# Side-chain recognition at the loop and strands of a cupin

The site on this cupin from Alcaligenaceae posed a problem of mixed chemistry. A loop presented exposed backbone, a proline and a leucine between oppositely charged residues, while the neighbouring strands interleaved nonpolar and polar groups. A helical minibinder of 71 residues had to meet both surfaces at once.

Target sequence: MTIQKFAQLEVPGLLGEKEVHPGSLGDVKAETRSLDVTIANRPGCETGFWECTPGSFPRTIKSGEIMHILAGAGSFQPEDGDKVNFAAGDTLFFPADTRGLWEIRETVRKLYVMV

Starting binder sequence: NDLKGLTEKERRRKLMRREFEKVRKIFDKILKEISELEEKGILSPKEAEKLRVDVYFIAEPVFEAIKKKYQ

In silico complex, binder last:
């Protein structure tokens, strides 16, 4: 077993193929790329890096999620509660069953951990 | 032909994207209509924003159903 290191300058080159987010509606279509990271002896741990270009789309976070924003900016409007604005450097902790609308204003890259 | 020479997995993914595009066009038309009602003053900016958000939430399970069918 070895420690995996991801230098952030190298992460964009490791992301998968760009795809239009299926729920992205309107004139500007958000496109996503991701890199899932496997942690040895933790097969149930969903974690990795995700990148998304500007656009809006709904998201239901069923199990909960920890997000650290590495680049970019946007907002999340929960179904119940106030809009949350975020930018590079912010960390967001989402409870299970959080439902809301993402609005990506500047291309976002994040580290995510599903909990 | 876009599908010629593709693996079965790639073919399924292409068909899924076609279904997404069909549904997306329908919901885009609804969003456009809401914006037109806002421009006419029939909907306030707050009402229009709320309705657009509602459209996204209605669309989400449709896209999830398509995704589930094509894996």
């Amino acid at each position: 077993m070895t420690i995996q290191k991801f230098a952030q300058l190298e992460v964009p080159g490791l992301l998968g193929e760009k795809e239009v987010h299926p729920g992205s509606l309107g004139d500007v279509k958000a496109e996503t790329r991701s890199l899932d990271v496997t942690i040895a002896n933790r097969p149930g741990c969903e974690t990795g890096f995700w990148e998304c270009t500007p656009g809006s789309f709904p998201r239901t976070i069923k199990s909960g999620e920890i997000m650290h924003i590495l680049a970019g900016a946007g907002s999340f409007q929960p179904e119940d509660g106030d809009k949350v604005n975020f930018a590079a450097g912010d960390t967001l902790f989402f409870p299970a069953d959080t439902r809301g609308l993402w609005e990506i204003r500047e291309t976002v890259r994040k580290l995510y951990v599903m909990v | 032909n876009d599908l010629k020479g593709l693996t079965e997995k790639e073919r399924r993914r292409k068909l899924m994207r076609r279904e997404f595009e069909k549904v997306r066009k329908i919901f885009d038309k609804i969003l456009k209509e809401i914006s037109e009602l806002e421009e006419k003053g029939i909907l306030s900016p707050k009402e229009a924003e709320k309705l657009r958000v509602d459209v996204y939430f209605i669309a989400e399970p449709v896209f999830e159903a398509i995704k589930k069918k094509y894996q």

Helix 1 of the binder lay along the target loop from E19 to K29, and helix 2 reached from that loop to the strands bearing P58, T60 and R99. All structures and binding changes described here were computed, and none was observed experimentally. Each variant was made from, and compared with, the best design so far, termed the baseline.

## The target's L25 and the surrounding loop

The first swap, V55I, altered a helix 2 valine that only grazed the target's L25. Its predicted effect on binding was neutral, and the baseline was kept. Isoleucine remained just as peripheral, so the added carbon apparently found little to cover.

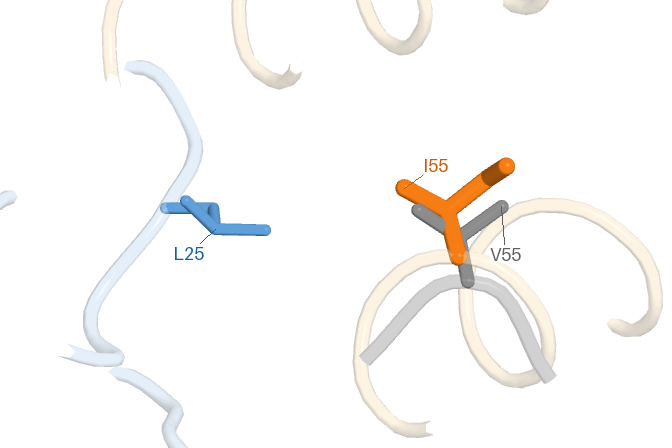
The V55I swap near target L25, with the old side chain in gray, the new one in orange and the target in blue. Here and below, any dashes link polar atoms that lie close in one sampled model; the text counts only contacts that most of the models share.

R17A/F63Y replaced a helix 1 arginine, salt-bridged to target E19, and a helix 2 phenylalanine resting against target P22, G23 and L25. Predicted binding was weakened relative to the baseline. The complex could not be modelled reliably, and either the lost charge or the added hydroxyl may have been responsible.

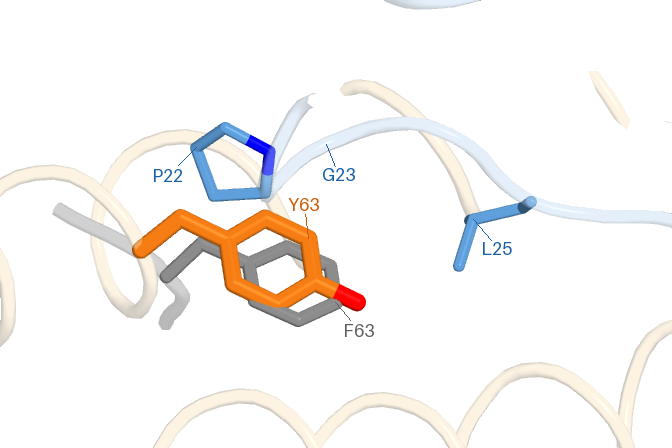
The F63Y swap with target P22, G23 and L25.

## The strand around P58 and the loop backbone

E60L removed a helix 2 glutamate that touched target P58, hydrogen-bonded to the side chain and backbone of T60, and paired with R99. The swap was predicted to enhance affinity and became the baseline. Leucine lay against target P58, R59 and R99, while the binder's E64 took up hydrogen bonding to T60 and its F63 reached P58. A few contacts of the binder's R24 and F57 lapsed. Proline and the hydrocarbon stems of arginines offer nonpolar surface, which leucine probably covered without the cost of stripping water from a carboxylate.

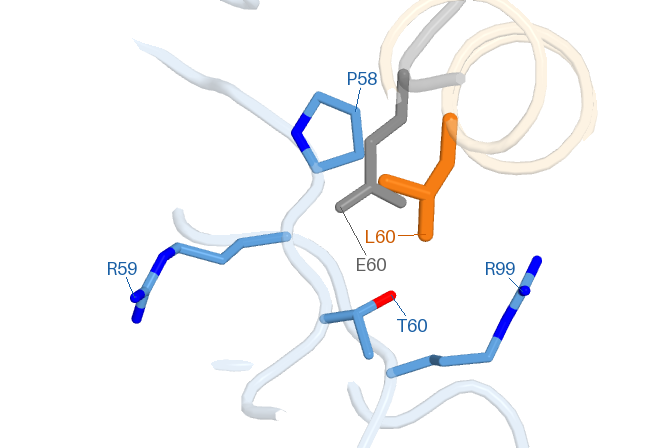
The E60L swap with target P58, R59, T60 and R99.

F20Y/R24K changed two helix 1 residues: F20 sat on target P22, while R24 bonded to the backbone of that proline and touched L25. Modelled binding was diminished, and the pair was discarded. Tyrosine added a hydrogen bond to the backbone of target S24, and lysine bonded to that of G26. The binder shifted, gaining salt bridges to target K29 and K83 but losing those from its R13 and R17 to E19 and from its D28 to K29. The new bonds seemingly did not repay the displacement, which could not be assigned to either swap.

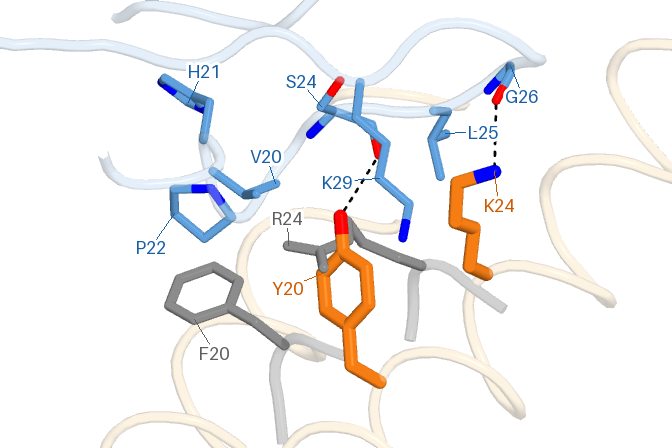
The F20Y/R24K swaps with the target loop, including P22, S24, L25 and G26.

L60V shortened the binder leucine lying against target P58, R59 and R99. The resulting complex was predicted to be far looser than the baseline, and no dependable binding geometry emerged. Nonpolar character alone seemed insufficient: valine has less reach and, being branched next to the backbone, suits a helix less well.

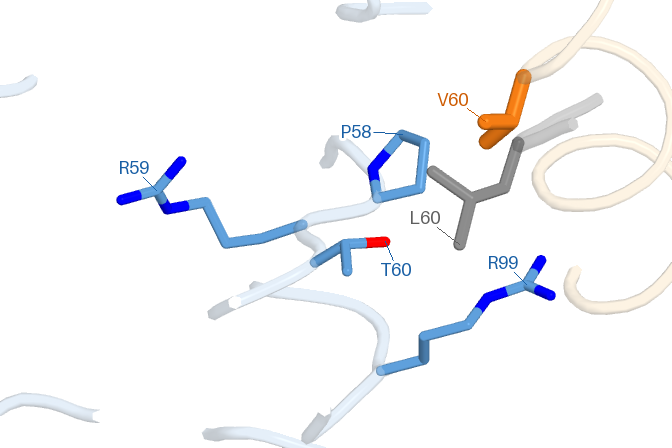
The L60V swap with target P58, R59, T60 and R99.

R24Q/I58A replaced the arginine that met target P22 and L25, together with a helix 2 isoleucine lacking stable target contact. The computed effect was neutral, leaving the baseline in place. Glutamine hydrogen-bonded to the backbone of target H21, P22 and S24 and still touched L25, while alanine stayed clear. An uncharged amide could apparently serve this loop about as well as arginine.

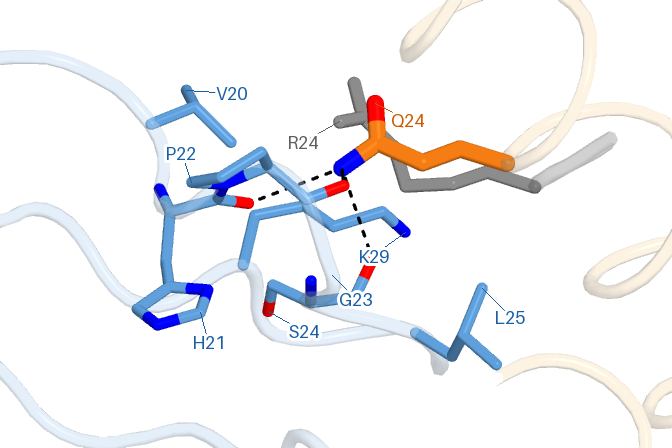
The R24Q swap with the target loop, including H21, P22, S24 and L25.

R17S/L31N altered the binder's salt bridge to target E19 and a helix 1 leucine adjoining target L25. Predicted binding was greatly weakened, and the binder could not be placed with confidence. Serine cannot supply the charge, and asparagine is a poor partner for leucine, but their shares of the loss were not separable.

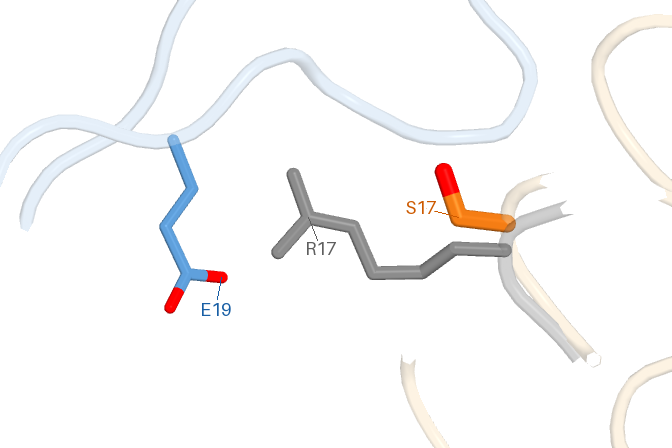
The R17S swap with target E19.

L60M/E64R changed the helix 2 leucine on target P58, R59 and R99 and the glutamate hydrogen-bonded to target T60. The variant was predicted to reduce affinity sharply and gave no trustworthy arrangement of the complex. Methionine may have fitted less snugly than leucine, or the new arginine may have been repelled by target R99.

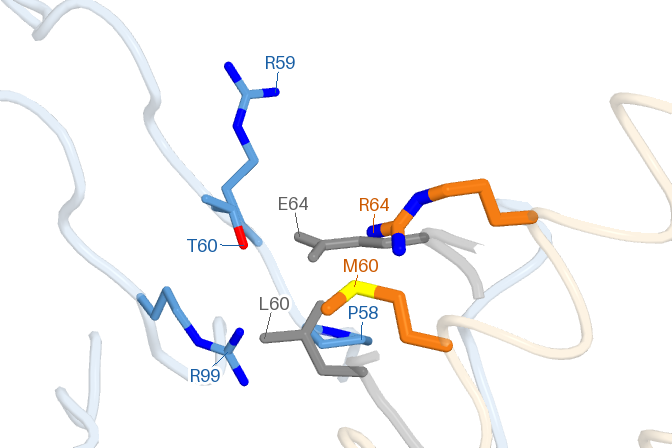
The L60M/E64R swaps with target P58, R59, T60 and R99.

## The strand contacts at Q77 and T60

I26V/V53L combined a helix 1 position making no persistent target contact with a helix 2 valine that just brushed target L101. Modelled binding was enhanced, and both swaps were carried forward. Leucine reached target Q77, whereas V26 stayed off the interface. The binder's R24 also settled against target P22, although its Y56 lost a hydrogen bond to the L25 backbone. Leucine's longer reach was a plausible cause, but neither swap was tested alone.

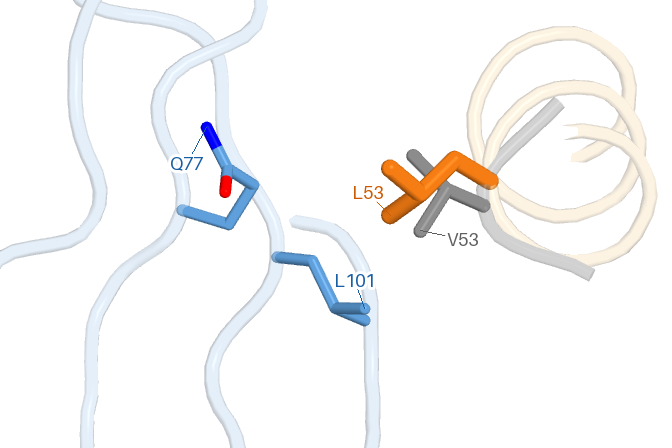
The V53L swap with target Q77 and L101.

E21K/E64D changed a helix 1 glutamate without steady target contact and the helix 2 glutamate, which now engaged both T60 and R99 of the target. The complex was predicted to be tighter, and this variant became the baseline. Aspartate kept the T60 hydrogen bond but lost the R99 salt bridge, and lysine found no lasting partner. These contacts did not explain the gain.

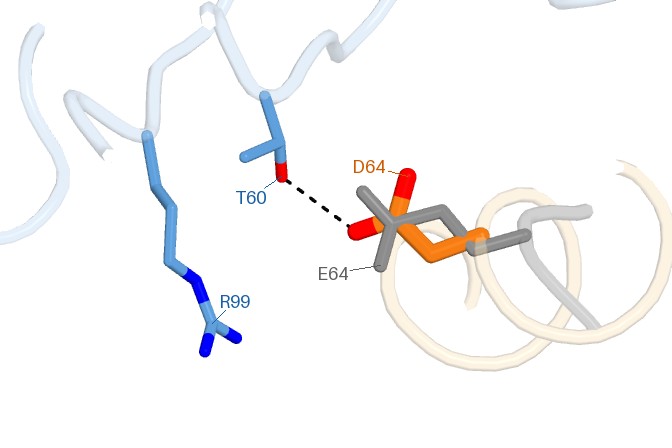
The E64D swap with target T60 and R99.

## The loop from E19 to D27

F20T replaced the binder's aromatic ring on target P22. Its predicted effect on binding was negative, and phenylalanine was retained. Threonine still touched the proline, but presumably could not match the broad, flat face that an aromatic ring offers to a proline ring.

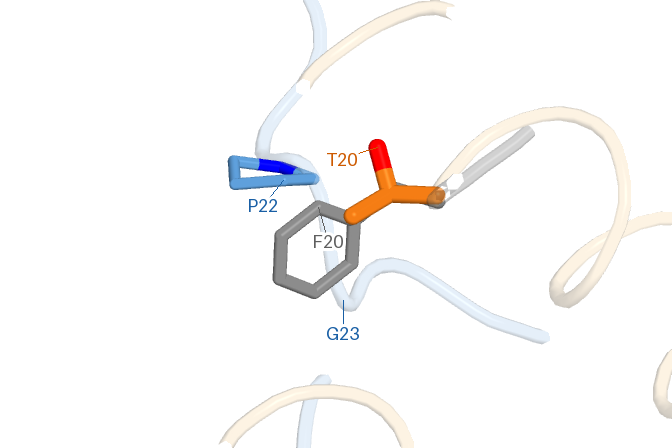
The F20T swap with target P22 and G23.

R17K/L51E altered an arginine that by now lay along target E19, paired with its charge and bonded to the V20 backbone, plus a helix 2 leucine away from the interface. Predicted binding was essentially unchanged, so the baseline stood. Lysine kept only the salt bridge, glutamate made no stable contact, and the binder's R24 slipped off target G23. Positive charge appeared to be the main requirement at position 17.

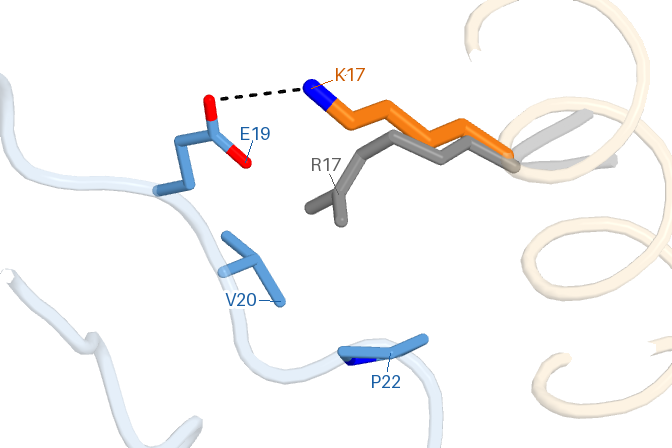
The R17K swap with target E19, V20 and P22.

R17K/D54K paired the same swap opposite target E19 with a charge reversal at a helix 2 position that did not steadily meet the target. The variant was computed to be affinity-neutral and was not adopted. K17 again held the salt bridge and K54 remained unengaged, supporting the view that lysine could stand in for arginine here.

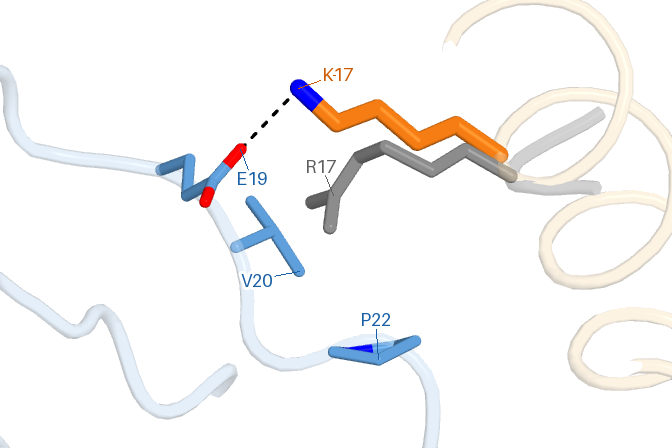
The R17K swap, from the R17K/D54K variant, with target E19, V20 and P22.

R17K/R24A again changed the partner of target E19 and also truncated the arginine that stretched along target P22 to L25 and bonded to the P22 backbone. Modelled binding was diminished. Lysine kept its salt bridge and touched P22, and the binder's F20 reached G23, but alanine only skimmed the loop. Since R17K had been tolerated in the preceding variants, R24A was the likelier cause.

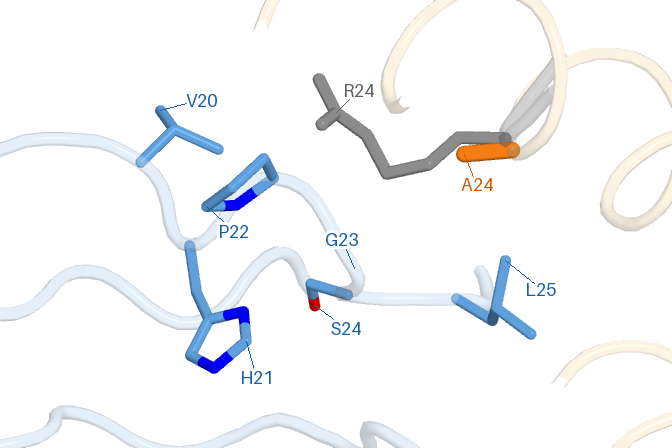
The R24A swap with the target loop from V20 to L25.

F20T/S35D replaced the ring on target P22 and a helix 1 serine with no regular target contact. The complex was predicted to be looser than the baseline. Threonine stayed on the proline, while aspartate came close to the like charge of target D27. Repulsion was possible, but F20T alone had already produced a comparable loss.

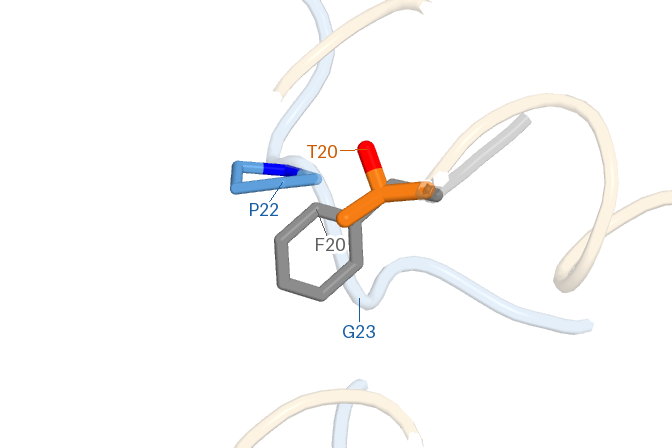
The F20T swap, from the F20T/S35D variant, with target P22 and G23.

R24A/K40L removed the arginine spanning target P22 to L25 and changed a helix 1 lysine outside the interface. The predicted effect was neutral, and the baseline was kept. Alanine made only glancing contact with target S24 and L25, the binder's F20 reached G23, and L40 did not engage the target. The contacts did not explain why losing arginine was tolerated here.

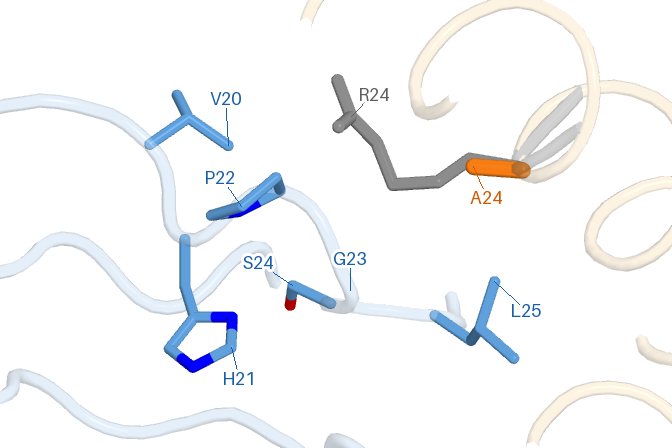
The R24A swap, from the R24A/K40L variant, with the target loop from V20 to L25.

R24A alone isolated the removal of that arginine and its bond to the target's P22 backbone. Predicted binding was weakened relative to the baseline. Alanine scarcely reached the loop, and the approach of the binder's F20 to target G23 apparently did not compensate. Arginine therefore seemed to contribute, although the neutral result with K40L left the strength of that dependence uncertain.

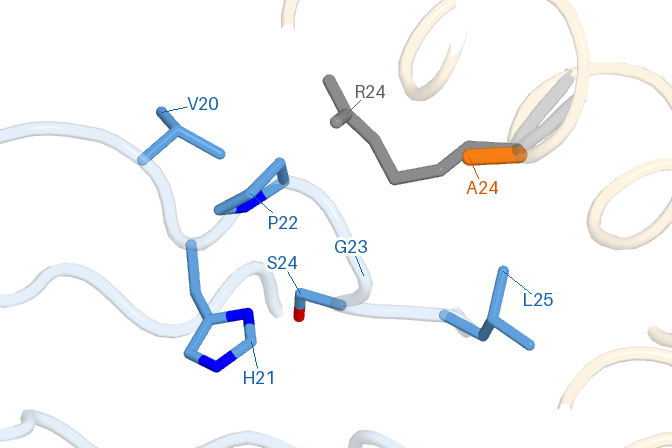
The single R24A swap with the target loop from V20 to L25.

## Aromatic contacts with the strands and loop

F57Y/F63Y added hydroxyls to two helix 2 rings, F57 against target E79 and G100, and F63 against target G23, L25 and P58. The variant was predicted to reduce affinity greatly. Y57 gained a hydrogen bond to the target's Q77 backbone but left G100, which the binder's L60 now touched. Y63 lost target L25, and the binder's R24 lost G23. The hydroxyls may have disturbed close nonpolar packing, though neither was tested separately.

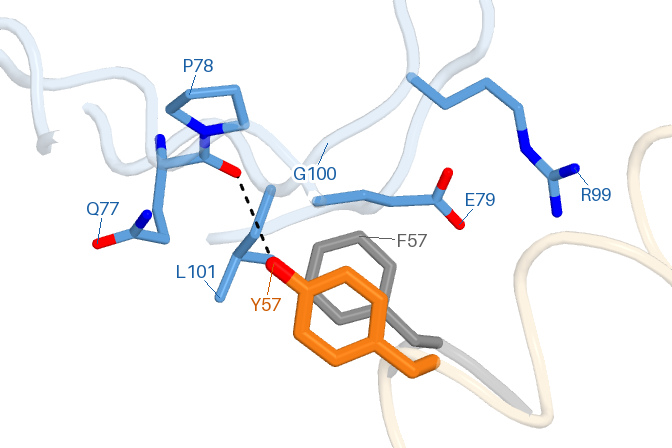
The F57Y swap with the target residues around it, including Q77, E79 and G100.

F20I exchanged the binder's ring on target P22 for a branched aliphatic side chain. Modelled binding was greatly diminished. Isoleucine still touched the proline, as did the binder's R17, but R24 lost its close fit against target P22 and G23 while gaining a bond to the H21 backbone. Together with F20T, this suggested that the flat ring mattered more than hydrophobicity alone.

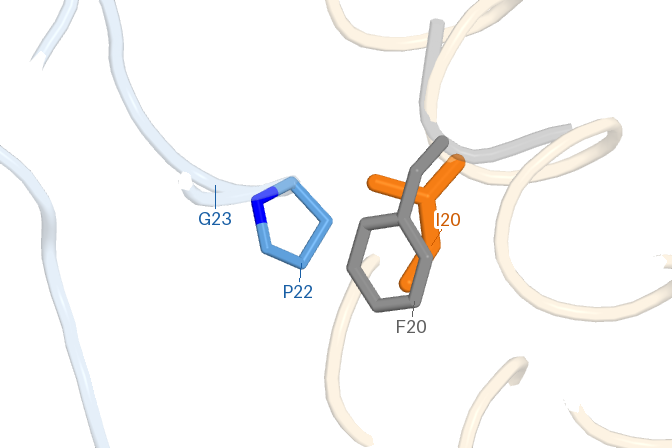
The F20I swap with target P22 and G23.

## The resulting interface

The best design overall was the baseline established by E21K/E64D, which carried E21K/I26V/V53L/E60L/E64D relative to the start. It was predicted to bind far better than the starting design, and its interface was modelled with confidence.

Final binder sequence: NDLKGLTEKERRRKLMRREFKKVRKVFDKILKEISELEEKGILSPKEAEKLRLDVYFIALPVFDAIKKKYQ

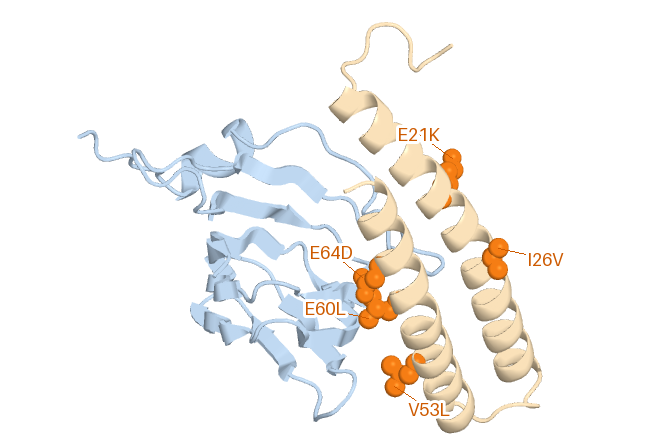
The final complex, with the target in pale blue, the binder in pale orange and side chains differing from the start as orange spheres.

Along the target loop, the predictions favored a positive charge at binder position 17, either arginine or lysine, facing target E19 alongside the binder's R13. They favored phenylalanine at 20 over target P22, and a long hydrogen-bond donor at 24 for the loop backbone, with arginine or apparently glutamine serving. The binder's F27, L31, Y56 and F63 surrounded target L25, and its D28 engaged target G26 and K29, although none of these was varied alone.

On the strands, the predictions favored leucine at binder position 60 against target P58, R59 and R99, with phenylalanine retained at 57 and a carboxylate at 64 bonding to target T60. They disfavored threonine or isoleucine at 20, valine at 60 and, less consistently, alanine at 24. Combined swaps also cautioned against tyrosine at 57 and 63, against losing the charge at 17 together with the leucine at 31, and against pairing methionine at 60 with arginine at 64.